User: The target is leucine-rich repeat-containing protein 57, and the binder is an antibody Fv. Where do they meet?

Target: MMKSLSLNSNKISSLPDEIGSFLQAWAHYATWMFWTLSKNHIQAVPPEVASLQAIEINLNQNQISAVSPEVSRCPRLKVLRLQENCLELPSIPVSILTDSQVSLLSLEGNLFEVKNVRDMEGYDKYMERFTATKKKFI

Starting design: VH: QVQLVQSGAEVKKPGSSVKVSCKASGYTFTYIRIHWVRQAPGQGLEWIGWIIPAFDVTEYNEKFKGKATITADESTNTAYMELSSLRSEDTAVYYCARLAYGSPFSYWGQGTLVTVSS VL: DIQMTQSPSTLSASVGDRVTITCRSSQSLSSSRGIRFLEWYQQKPGKAPKLLIYKASSLGSGVPARFSGSGSGTEFTLTISSLQPDDFATYYCFQLYSSPKTFGQGTKVEVK

Backbone model:
Amino acid sequence: MMKSLSLNSNKISSLPDEIGSFLQAWAHYATWMFWTLSKNHIQAVPPEVASLQAIEINLNQNQISAVSPEVSRCPRLKVLRLQENCLELPSIPVSILTDSQVSLLSLEGNLFEVKNVRDMEGYDKYMERFTATKKKFI
Amino acid sequence: QVQLVQSGAEVKKPGSSVKVSCKASGYTFTYIRIHWVRQAPGQGLEWIGWIIPAFDVTEYNEKFKGKATITADESTNTAYMELSSLRSEDTAVYYCARLAYGSPFSYWGQGTLVTVSS
Amino acid sequence: DIQMTQSPSTLSASVGDRVTITCRSSQSLSSSRGIRFLEWYQQKPGKAPKLLIYKASSLGSGVPARFSGSGSGTEFTLTISSLQPDDFATYYCFQLYSSPKTFGQGTKVEVK
């Protein structure tokens, strides 16, 4: 059975502000494959996320306005969901497209048209990963 | 309690520059966009740009590129906006703000009047 | 650039009146997920703007219930159901969807 952590629909306002309590829990959950933090009040994806062994992190429906470039160093991250947040196009690190393993980056419902991501450096590299993964799951 | 406190009014001569400060307190300054907005006397509001302090990522209204430079100092929780080559039409009240987006809260500084006159 | 056009530019009203201010954008302000990046602000002379409405229809914190926002796509409305003395001010719509972020030109609500 795959291990997952679900903290969706909670009063979490910031991952950095709660890092102390999560560090104690993160040591226990660091190998967990699926993290669901949707429907909270998180305002940023901090660099400490790079220490997680997660395959999927769901941060949909938060208030995220900044994403650390260190996300590209996540060792196993394939799916990063950031739908319905407060991201502007310049606040998306190019390294997620060029240098990460992320094959599904969902960005719908932010402060830009998703088609504009096509003009970012590394989009073609990302699309190769996305296309390969999409065939795998239907 | 979230507060944005701006530096005091400035009177400047044409051709000079001014740097307006915006000190933030009561929240984690590092990852939250700070916007700058101006209002010329008797006029409406006009967006200048924003900064994300942690990553020094900025976005400017094209109209203000070359005029305004937005910076931040995380050690003092202070955002700055510098206006260069001042002209009389730069006379305005300048606000810093943390905008609402998806939250019920918007926080504005008290405004800084910059007057450019000879 | 998204143009924001408010109407009327000036509105004379009495305490107790229902006040409606409209804001029209040159492009849709709705995200692909239906989120509308439109805010309404109130401003009094010498004061910073105060948030009234975010996401087109959500009431800002501490804002009286007589204020409401509606609309989608390119047409948005701020309504004050029963005008109070504190409500004589200038009102701005503001789009956050696309850069440059743009305000409407403002609507002054003044005593009739």

Expert: The site is mostly loops, with acidic E84 and E88 among nonpolar residues such as A66, C86, P90 and L111. Structures and effects on binding alike are computed, not measured, and reflect how a prediction model judges the interface. H: and L: mark the binder's heavy and light chains, target residues have no prefix, and numbering is sequential along each chain.

User: What happens with H:V57F and H:G102L?

Expert: H:V57 rests against P90, while H:G102 only grazes Q63 and C86. The pair is predicted to be beneficial and becomes the running best. The phenylalanine covers P90 and S91, and the leucine meets N85 and C86. Elsewhere, H:R33 gains a salt bridge with E88, L:R33 hydrogen-bonds to Q83, and L:Y97 reaches L111. Larger nonpolar side chains probably fill spare room, though neither swap can be credited alone.

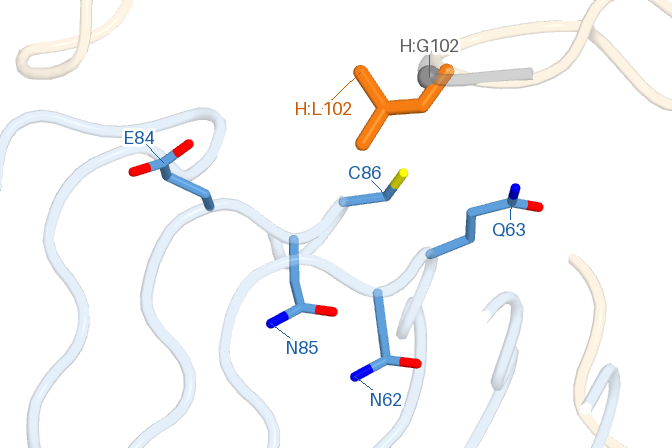
H:G102L near Q63, N85 and C86, with the old side chain gray, the new one orange and target residues blue. Only one of the repeated predictions is pictured each time, with dashes for its possible hydrogen bonds; the text goes by what most predictions agree on, which may be fewer bonds.

User: What about L:S32P with L:S99N?

Expert: L:S32 hydrogen-bonds to the G109 backbone, and L:S99 brushes E88. This variant is predicted to bind far worse than the running best. It cannot be placed reliably on the target, so its contacts are unknown. Proline donates no hydrogen bond and restricts the backbone, which may disrupt CDR-L1.

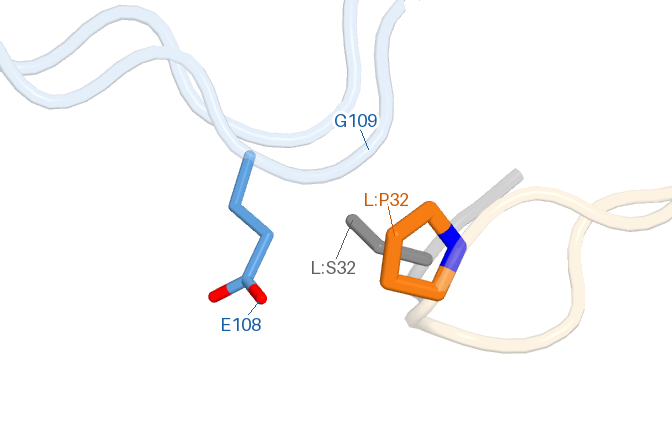
L:S32P beside E108 and G109.

User: And H:A100P with L:I35K?

Expert: H:A100 has no stable target contact, and L:I35 just reaches E84. Computed binding goes up, and both swaps join the running best. The lysine forms a salt bridge with E84, while L:R33 loses its own and H:L102 leaves N85. A positive charge plausibly suits this acidic spot better than a hydrocarbon. The proline makes no lasting contact, but could help by stiffening CDR-H3.

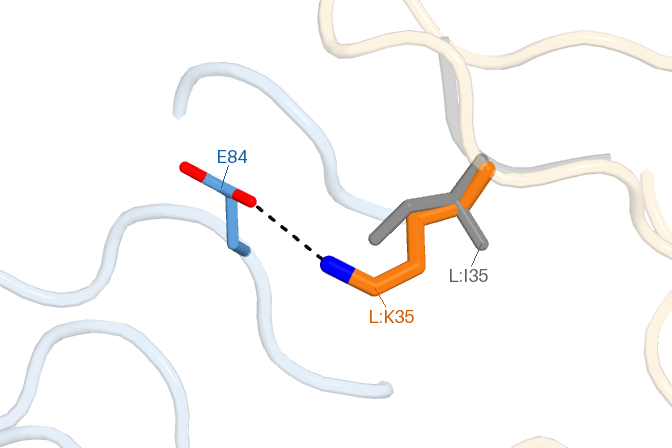
L:I35K beside E84.

User: How do H:R33Y and H:E59L fare?

Expert: H:R33 pairs with E88 and hydrogen-bonds to the C86 backbone. H:E59 touches P90 and sits near the like charge of E88. The result is a predicted loss. The tyrosine hydrogen-bonds to S91 and the backbones of S65, C86 and E88, and the leucine keeps the P90 contact. These bonds and the removal of a repulsion may not repay the lost salt bridge.

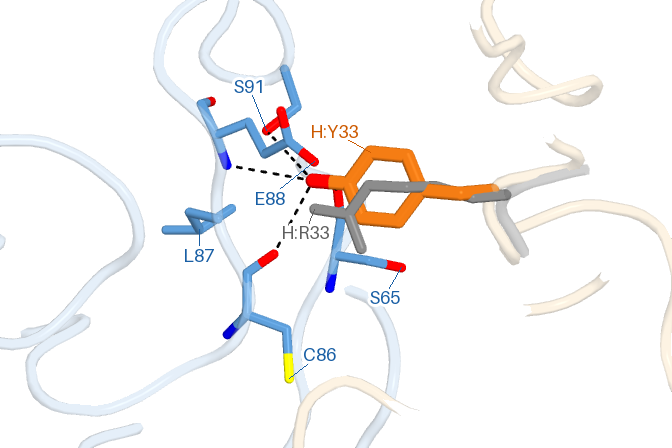
H:R33Y among S65, C86, E88 and S91.

User: What do H:F57T and H:L102G do?

Expert: H:F57 lies against P90 and S91, and H:L102 against C86. Shrinking both is predicted to be deleterious. The threonine keeps only P90, and the restored glycine merely skims Q63. H:R33 gains hydrogen bonds, but H:Y31 and L:S32 lose theirs. Reduced packing is a likely cause, consistent with the earlier predicted gain from enlarging these positions.

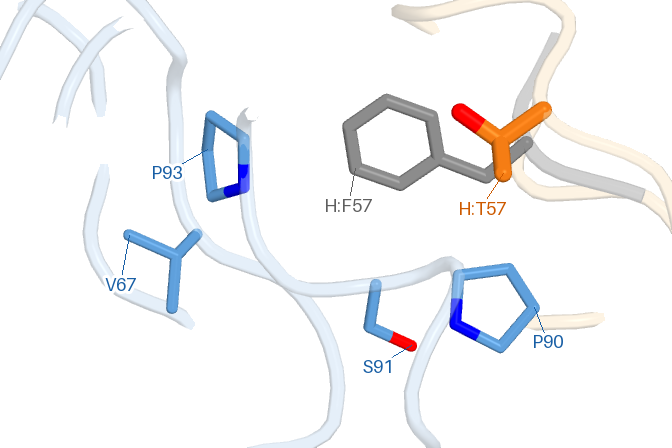
H:F57T near P90, S91 and P93.

User: What if H:F57M comes with L:S32T?

Expert: The ring being replaced contacts P90 and S91, and the serine bonds to the G109 backbone. Computed binding goes down. The methionine holds only S91, and the threonine has no steady partner. L:S31 also slips off G109, and L:Y97 off L111. Even conservative swaps may lack the shapes these spots need.

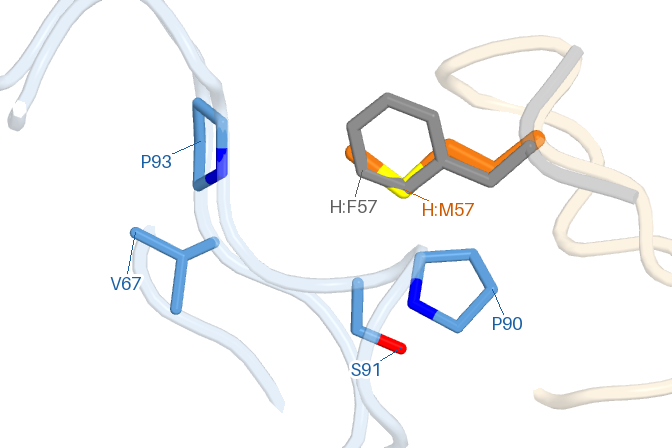
H:F57M near V67, P90 and S91.

User: How about H:R33M and H:F57H?

Expert: H:R33 engages E88 and the C86 backbone, while H:F57 covers P90 and S91. These swaps are predicted to be highly damaging. The methionine only grazes S65 and E88, the histidine scarcely meets P90 and S91, and H:Y31 loses its backbone hydrogen bond to S65. Removing a charge and installing a smaller, more polar ring probably loosens two neighboring contacts at once.

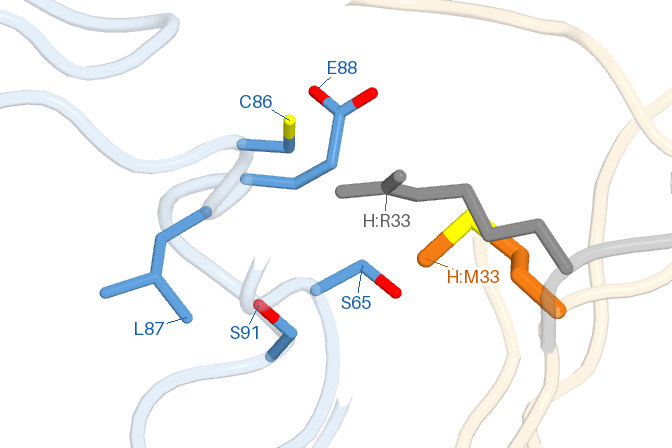
H:R33M among S65, C86 and E88.

User: What follows from H:Y31F with L:Y97K?

Expert: H:Y31 sits on A44 and P46, with a backbone hydrogen bond to S65. L:Y97 touches L111 and hydrogen-bonds to E113. The predicted loss is large. The phenylalanine keeps the old contacts and adds P16 and P47, while the lysine forms a salt bridge with E113 but leaves L111. CDR-L1 also sheds contacts with E108 and G109. The light-chain losses may outweigh the additions, although the swaps are not separated.

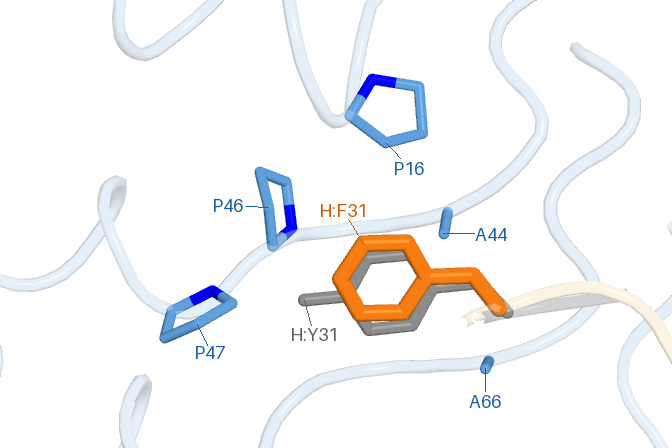
H:Y31F near P16, A44, P46 and P47.

User: And L:S31N with L:R33N?

Expert: L:S31 touches G109, and L:R33 lies along E84, E108 and G109. This variant is predicted to be neutral, so the running best stands. L:N31 hydrogen-bonds to the G109 backbone, and L:N33 to E84 while still touching G109. The new bonds may offset the missing E108 contact.

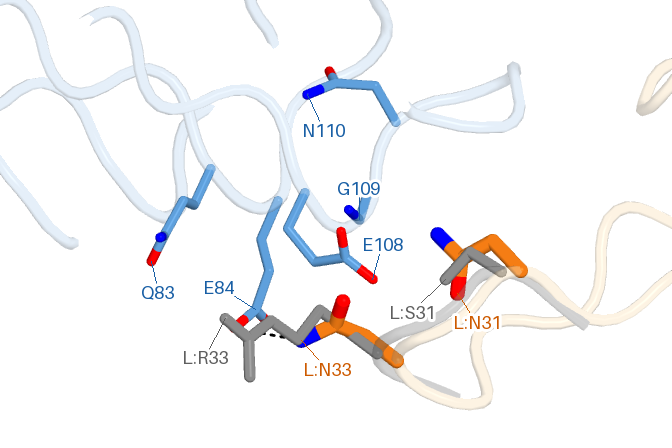
L:R33N and L:S31N near E84, E108 and G109.

User: What comes of H:I32D and H:S106D?

Expert: H:I32 leans on Q43, and H:S106 has no consistent target contact. The pair is predicted to bind worse. H:D32 hardly reaches Q43, H:D106 finds no partner, and CDR-L1 loses contacts with E108 and G109. Lost packing and extra negative charge facing an acidic site could both contribute, but the local contacts do not explain the light-chain changes.

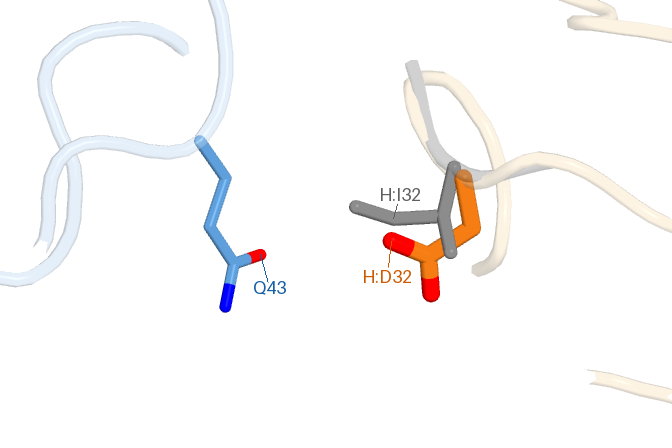
H:I32D beside Q43.

User: How does L:R33I with L:L96S compare?

Expert: L:R33 spans E84, E108 and G109, and L:L96 lightly touches L111. Together the swaps are predicted to be deleterious. Both new residues keep those partners, yet H:Y101 loses C86, L:Y97 loses L111, and L:S32 no longer bonds to G109. The cost seems indirect, perhaps because the small serine supports nearby loops less well.

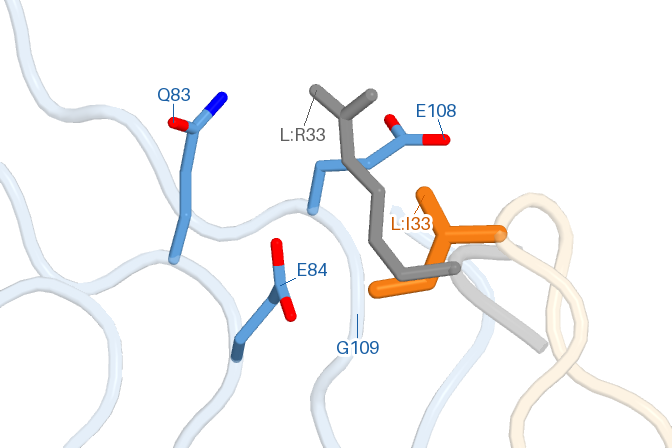
L:R33I near Q83, E84, E108 and G109.

User: What about H:Y31L and H:R33Q?

Expert: H:Y31 contacts A44, P46 and S65, while H:R33 bonds to C86 and E88. Computed binding goes down sharply. No dependable arrangement of the complex emerges, so any explanation is tentative. Glutamine cannot supply arginine's salt bridge, and leucine lacks the flat ring that lies against P46.

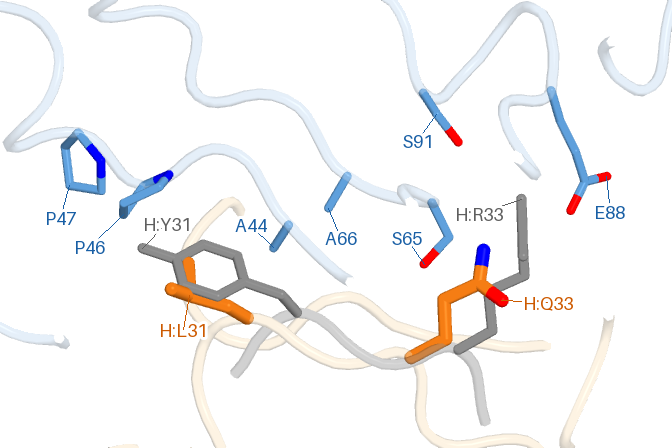
H:Y31L and H:R33Q with A44, P46, S65 and E88.

User: And L:Y97R with L:K101N?

Expert: L:Y97 meets L111 and E113, and L:K101 forms a salt bridge with E88. This variant is predicted to be strongly deleterious. Its placement is too uncertain to assign contacts. Giving up both a ring beside L111 and a positive charge beside E88 is a plausible cause.

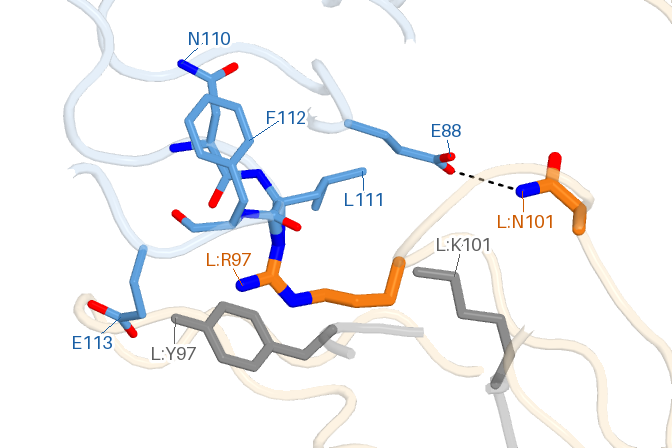
L:Y97R and L:K101N with E88, L111 and E113.

User: What do L:L29I and L:L96I do?

Expert: L:L29 has no persistent target contact, and L:L96 only brushes L111. The swaps are predicted to be advantageous and enter the running best. L:I29 still lacks a steady partner, L:I96 grazes E88 and L111, and L:R33 regains its salt bridge with E84. Direct contacts explain little here. Isoleucine branches closer to the backbone, which may subtly reposition the light-chain loops.

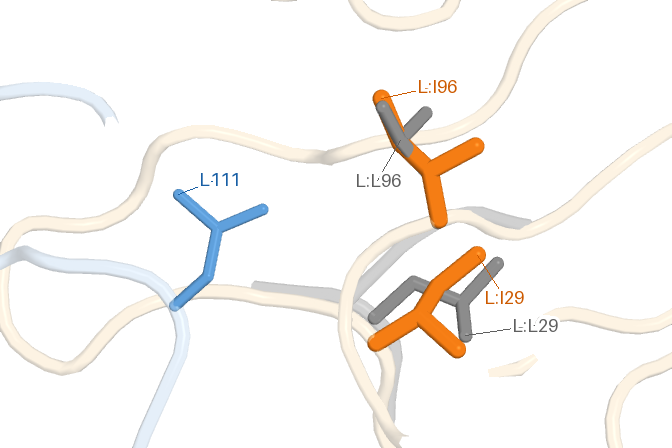
L:L96I and L:L29I, shown with L111.

User: Which design comes out best overall?

Expert: It carries H:V57F, H:A100P, H:G102L, L:L29I, L:I35K and L:L96I. It is predicted to bind far better than the starting design, with moderate confidence in the modelled interface.

Final design: VH: QVQLVQSGAEVKKPGSSVKVSCKASGYTFTYIRIHWVRQAPGQGLEWIGWIIPAFDFTEYNEKFKGKATITADESTNTAYMELSSLRSEDTAVYYCARLPYLSPFSYWGQGTLVTVSS VL: DIQMTQSPSTLSASVGDRVTITCRSSQSISSSRGKRFLEWYQQKPGKAPKLLIYKASSLGSGVPARFSGSGSGTEFTLTISSLQPDDFATYYCFQIYSSPKTFGQGTKVEVK

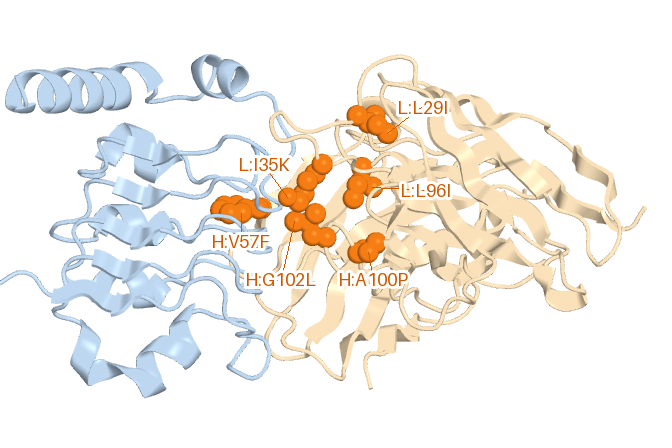
The whole final complex, with the target pale blue, the binder pale orange and side chains that differ from the start as orange spheres.

User: What does this target want from a binder?

Expert: Every variant pairs two swaps, so preferences at single positions are inferences. The predictions favor positive charges at the acidic residues: H:R33 and L:K101 at E88, and L:K35 and L:R33 at E84. Asparagine appears tolerated in place of L:R33, at least alongside L:S31N.

Around those charges, they favor aromatic or bulky nonpolar side chains: H:Y31 on A44 and P46, H:I32 on Q43, H:W50 on P90, H:F55 on P69, H:F57 on S91 and P93, and H:L102 on C86. H:Y101, L:F37 and L:Y97 gather around L111, while the small, polar L:S32 suits the G109 backbone.

They disfavor removing the charges that meet E88, replacing H:F57 or L:Y97, disturbing L:S32, and adding aspartates at H:I32 and H:S106 together. Extra hydrogen bonds or salt bridges do not reliably improve computed binding when they displace these contacts.